The target is a putative mobilization protein from Sphingobacterium.

Target sequence: MTDPINIRGRPAKDYPKRLRVVTIKLTESELEELNLMKTQSGMNRMQLIRKKIFASGEVTMVNVKEVLGELSRQGAELGRIGNNLNQLARHANVLAKQGKLHPHVAEELKKMLEEHAAIQKQLDITWRHLLRAIKK

Starting binder sequence: DEDEDEDEDEDEIEALLRRARRLRRRFDRDFDRFEDFVERYAGADEGLRRLMRITAALFARAERAFAAILD

All structures and outcomes here were computed rather than measured, so real binding may differ.

With p.Glu2Phe + p.Phe37Val in place, the target was predicted to be engaged far worse than by the reference (the best design so far, initially the starting binder). The binder's Glu2 had no stable contact, whereas Phe37 lay against the target's Val105, Glu108, Leu109 and Met112. The variant could not be placed reliably on the target. Valine may have been too small for that patch, although the replacements were not tested separately.

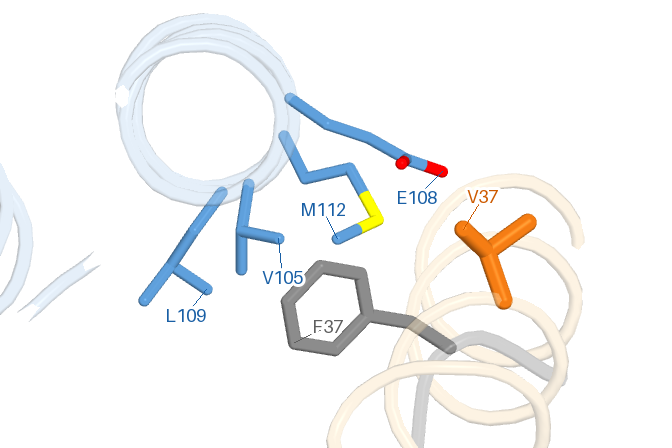
The p.Phe37Val replacement, with the old side chain in gray, the new in orange, and target Val105, Glu108, Leu109 and Met112 in blue. Here and below, any dashes link polar atoms that lie close in one sampled model; the description keeps to bonds found in a majority of the models.

With p.Leu23Phe installed, the design was expected to be an inferior binder. Leucine had touched the target's Ile119, Gln122 and Leu123, and phenylalanine traded Ile119 for Thr126. The binder shifted, perhaps to accommodate the ring, and despite gains elsewhere its Ile13 lost target Leu130 and its Leu16 lost target Thr126 and His129.

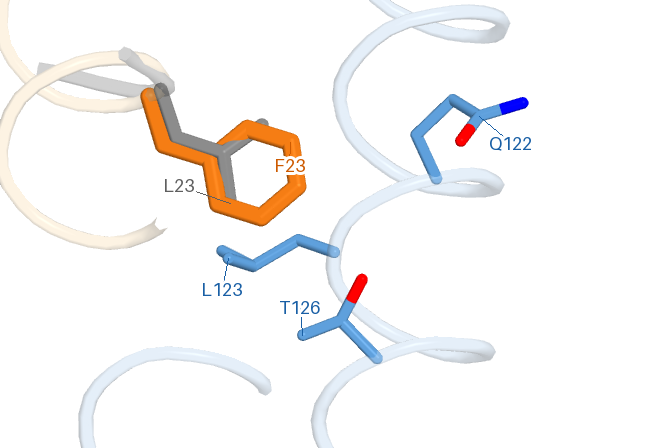
The p.Leu23Phe replacement beside target Gln122, Leu123 and Thr126.

For the binder carrying p.Glu2Ser, predicted association was on par with the reference. Neither side chain made a lasting contact with the target, and Glu2 was kept.

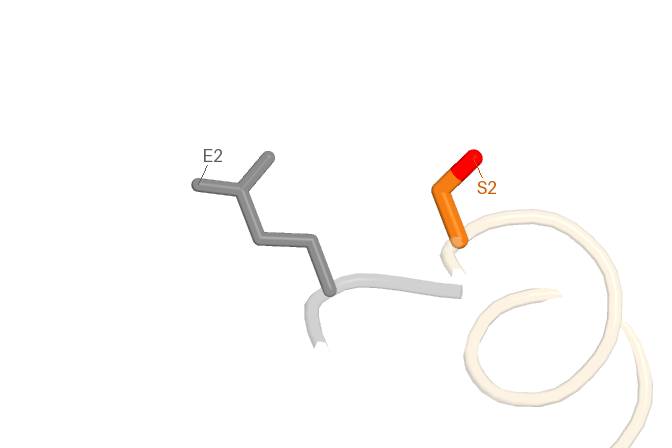
The p.Glu2Ser replacement, with no target residue close enough to draw.

With p.Leu23Met + p.Arg61Met in place, modelled engagement was far worse than for the reference. The binder's Arg61 had formed a salt bridge with target Glu77 and touched Ile81. Methionine cannot form that bridge, and at position 23 it may have fitted target Ile119 and Leu123 less snugly, but no dependable arrangement emerged to confirm either idea.

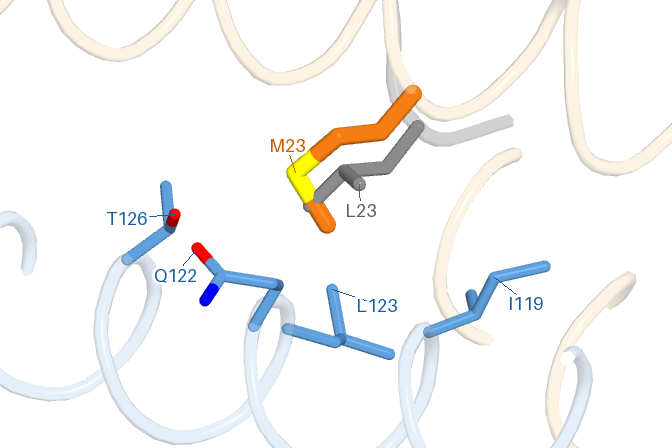
The p.Leu23Met replacement beside target Ile119, Gln122, Leu123 and Thr126.

Installing p.Phe59Pro + p.Ala65Lys was predicted to give a far inferior binder. In the reference, Phe59 met target His116 and Ala65 met target Leu78, while the variant found no convincing position. Proline both removes the aromatic ring and interrupts helical hydrogen bonding, making damage to the binder's third helix a plausible cause.

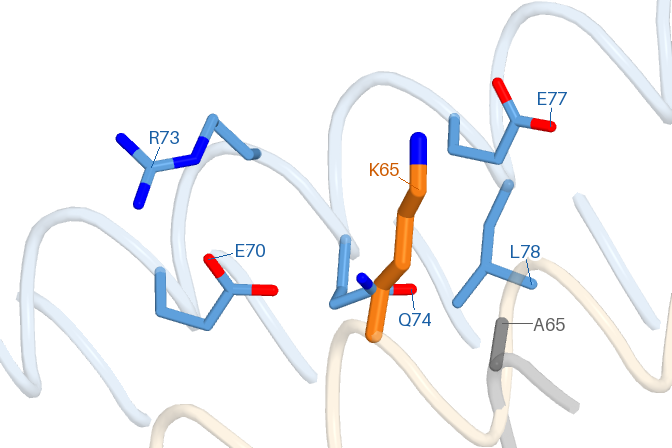
The p.Ala65Lys replacement beside target Glu70, Arg73, Gln74, Glu77 and Leu78.

For the binder carrying p.Phe37His, computed association was strongly disfavored relative to the reference. This replacement alone left the binder's placement uncertain. Histidine is smaller and more polar than phenylalanine, which suggests that the target's Val105, Leu109 and Met112 needed a large, nonpolar partner.

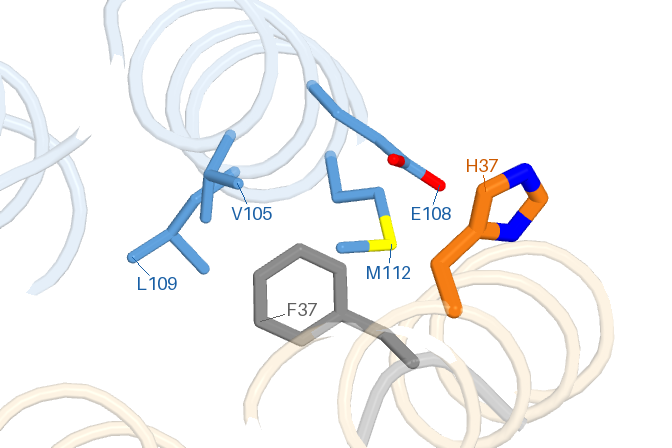
The p.Phe37His replacement beside target Val105, Glu108, Leu109 and Met112.

With p.Phe27Gly + p.Arg61Asn in place, the target was expected to be engaged far worse than by the reference. Glycine removed the ring that had rested on target His116, and asparagine removed the charge paired with target Glu77. Either loss, or glycine's tendency to loosen helices, could explain why no well-defined complex appeared.

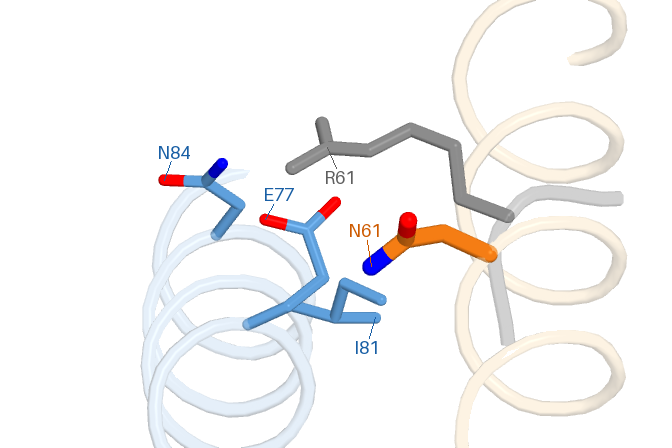
The p.Arg61Asn replacement beside target Glu77, Ile81 and Asn84.

With p.Leu58Ala + p.Ala65Arg installed, the variant was predicted to be a far superior binder, and it became the reference. The binder's Leu58 had touched target Ile81, Asn84 and Leu85, of which alanine kept only Ile81. Position 65 left target Leu78 to lie along Arg73 and Gln74, forming a salt bridge with Glu70 despite Arg73's nearby positive charge.

The binder also shifted. Its Phe27 gained target Leu78 and Ile81 and its Ala20 reached target Trp127, while its Leu23 lost target Ile119. Less bulk at 58 and a longer reach at 65 may have let the helices settle differently, but neither replacement can take the credit alone.

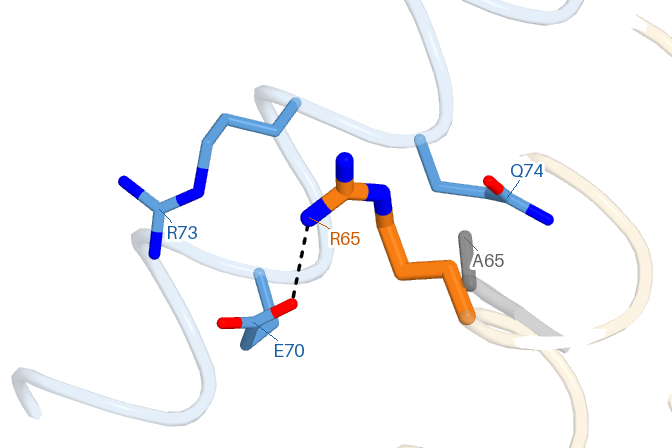
The p.Ala65Arg replacement beside target Glu70, Arg73 and Gln74.

For the binder carrying p.Phe34Trp, modelled association was on par with the new reference. Phenylalanine had contacted target Leu85 and Leu88, and tryptophan added Leu109, Met112 and Leu113. However, the binder moved, separating its Thr55 from target Leu88 and its Phe59 from target Ile81. Gains and losses apparently cancelled, and Phe34 stayed.

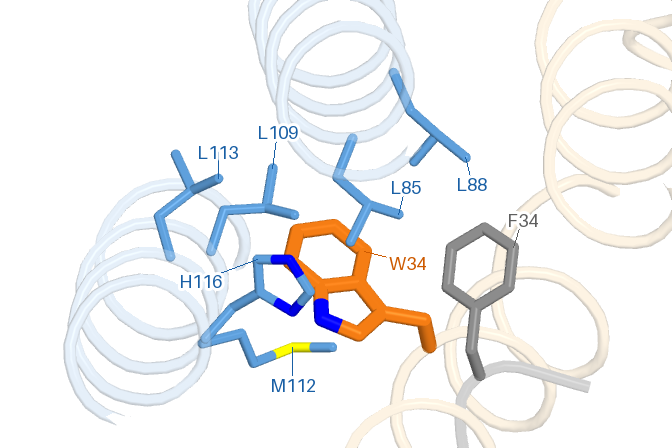
The p.Phe34Trp replacement beside target Leu85, Leu88, Leu109, Met112, Leu113 and His116.

With p.Phe27Tyr + p.Arg65Asn in place, predicted engagement was far worse than for the reference. Tyrosine kept the ring's contacts with target Leu78, Ile81 and His116 and added Ile119, Gln120 and Leu123. Asparagine hydrogen-bonded to target Gln74 but gave up Glu70 and Arg73. Burying a hydroxyl among nonpolar residues, or losing the long, positive side chain at 65, may have outweighed the added contacts.

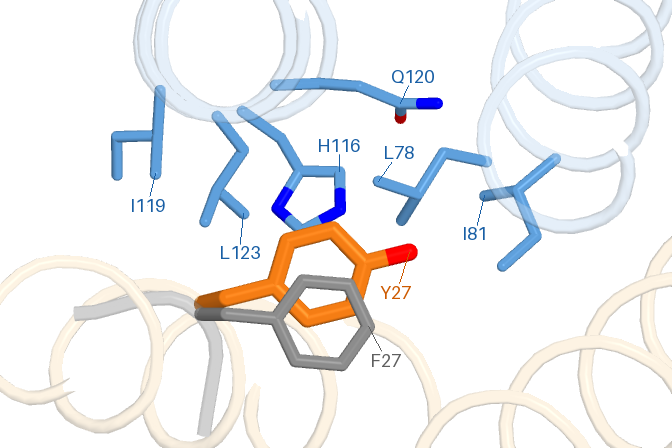
The p.Phe27Tyr replacement beside target Leu78, Ile81, His116, Ile119, Gln120 and Leu123.

Installing p.Leu23Tyr + p.Phe37Tyr was expected to yield a far inferior binder. Both positions kept their neighbors and gained hydrogen bonds, Tyr23 to target Gln122 and Tyr37 to the backbone of target Val105, as the binder shifted. These contacts do not explain the drop, though it echoed the earlier results for a ring at 23 and polarity at 37.

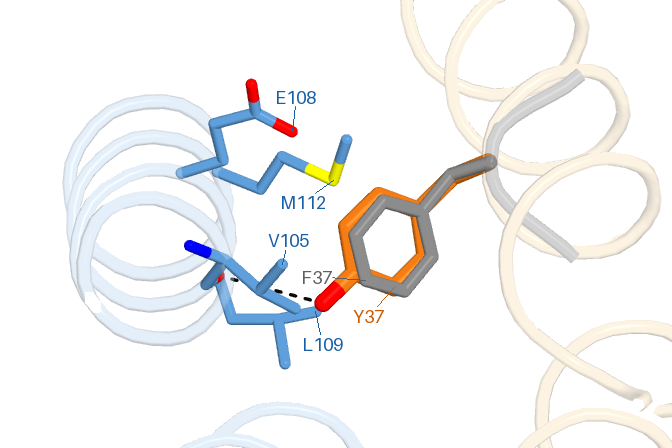
The p.Phe37Tyr replacement beside target Val105, Glu108, Leu109 and Met112.

For the binder carrying p.Arg19Gln + p.Phe34Met, computed association was strongly disfavored relative to the reference. Glutamine settled against target Thr126, which arginine had only grazed. Methionine kept target Leu85 but exchanged Leu88 for Leu113 and His116. The accompanying movement broke the salt bridges from binder Arg33 to target Glu115 and from binder Arg40 to target Glu108, which may account for the decline.

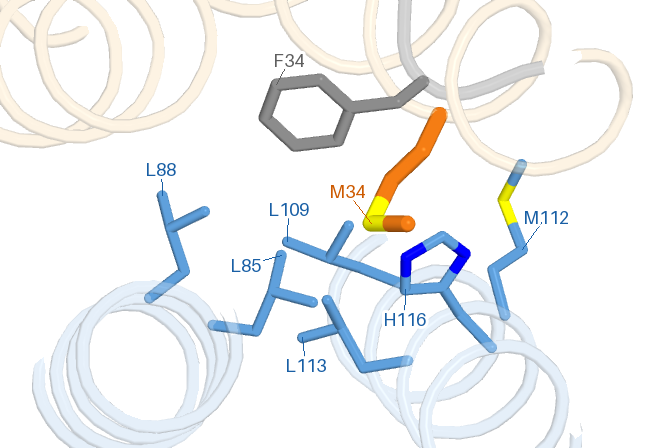
The p.Phe34Met replacement beside target Leu85, Leu88, Leu113 and His116.

With p.Asp30Leu in place, the target was predicted to be engaged better, and this variant became the reference. Aspartate had only brushed target Glu115, His116 and Ile119, whereas leucine nestled against Met112, Glu115 and His116. The binder's Arg26 also took over from Arg33 as the salt-bridge partner of target Glu115. Removing a negative charge near that glutamate probably helped, and the nonpolar contact may have contributed.

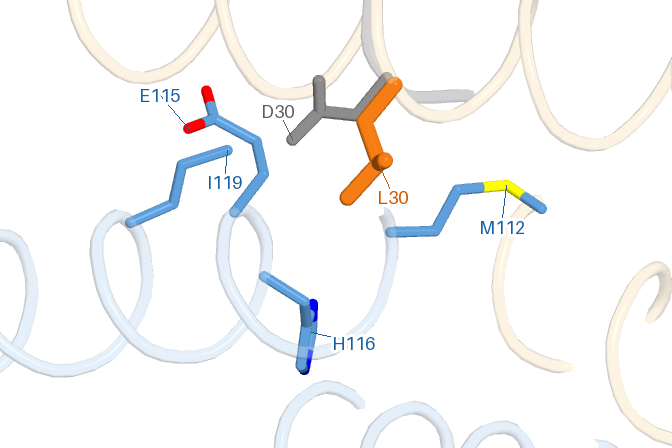
The p.Asp30Leu replacement beside target Met112, Glu115, His116 and Ile119.

With p.Leu16Phe + p.Leu30Lys installed, the design was modelled as an equivalent binder and was not carried forward. Phenylalanine kept target Thr126 and Leu130, lost His129 and reached Val67 and Leu71. Lysine lay against target Glu115 and Ile119, leaving Met112 and His116. This fits the idea that position 30 mainly benefited from shedding its acid, although one replacement could have masked the other.

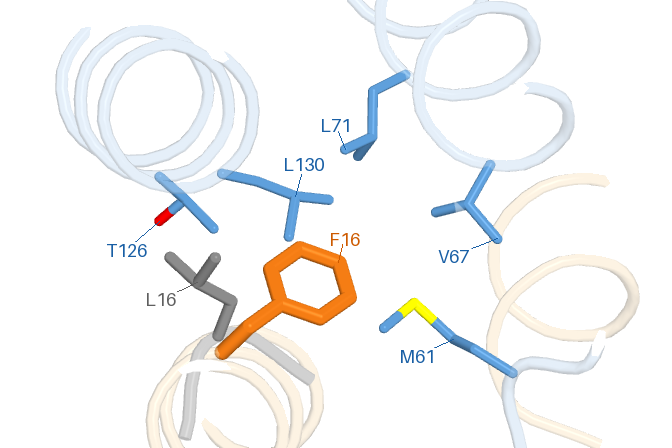
The p.Leu16Phe replacement beside target Met61, Val67, Leu71, Thr126 and Leu130.

For the binder carrying p.Arg26Leu, predicted association was on par with the reference, which was retained. Leucine still touched target Ile119 but lost arginine's salt bridge to Glu115 and hydrogen bond to Gln122. The binder's Arg33 paired with target Glu115 again, possibly compensating.

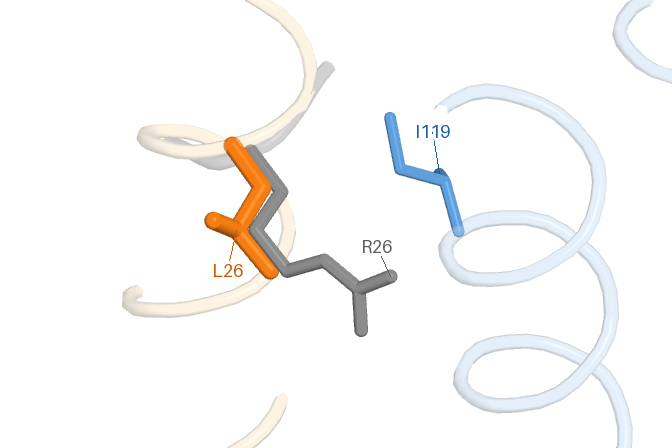
The p.Arg26Leu replacement beside target Ile119.

With p.Arg65Lys in place, the target was expected to be engaged about as well as by the reference, so arginine stayed. Lysine remained against target Arg73 and Gln74 without the salt bridge to Glu70, suggesting that this bridge was dispensable.

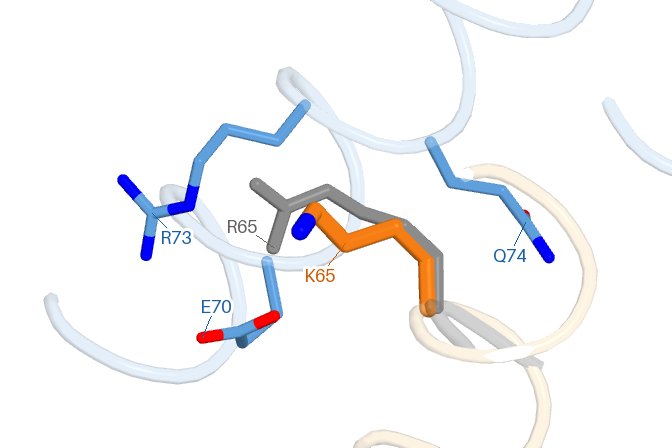
The p.Arg65Lys replacement beside target Glu70, Arg73 and Gln74.

The best design overall carried p.Asp30Leu + p.Leu58Ala + p.Ala65Arg. It was predicted to bind far better than the starting binder, with a confidently modelled interface.

Final binder sequence: DEDEDEDEDEDEIEALLRRARRLRRRFDRLFDRFEDFVERYAGADEGLRRLMRITAAAFARAERRFAAILD

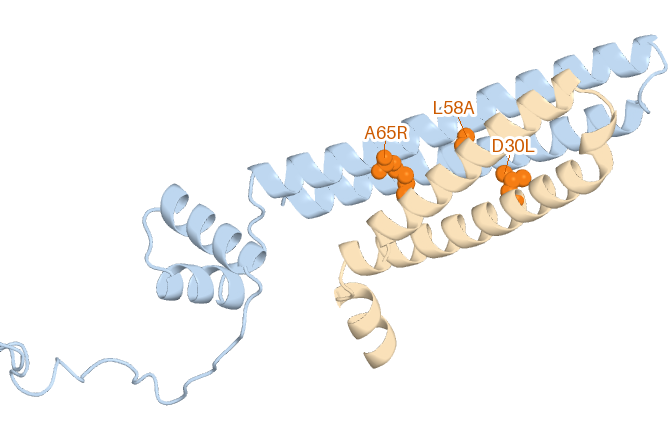
The final complex, with the target in pale blue, the binder in pale orange, and the side chains from p.Asp30Leu + p.Leu58Ala + p.Ala65Arg as orange spheres.

Against this target, the predictions favored a largely nonpolar face across the binder's second and third helices. The clearest preferences were phenylalanine at 37, against target Val105, Leu109 and Met112, and leucine at 23, against target Gln122 and Leu123. The binder's Phe27 and Phe34 covered the target's Leu78, Ile81, Leu85 and Leu88, with tryptophan tolerated at 34. Leucine was preferred to aspartate at 30, and a small residue at 58 did well together with a long, positive one at 65. Binder Arg40 and Arg61 supplied charge partners for target Glu108 and Glu77, while either Arg26 or Arg33 could serve target Glu115.

The predictions argued against smaller or more polar side chains at binder position 37 and aromatic rings at 23. On the weaker evidence of paired replacements, they also disfavored proline at 59, glycine or tyrosine at 27, methionine at 23 or 34, asparagine at 65, and removing the charge at 61.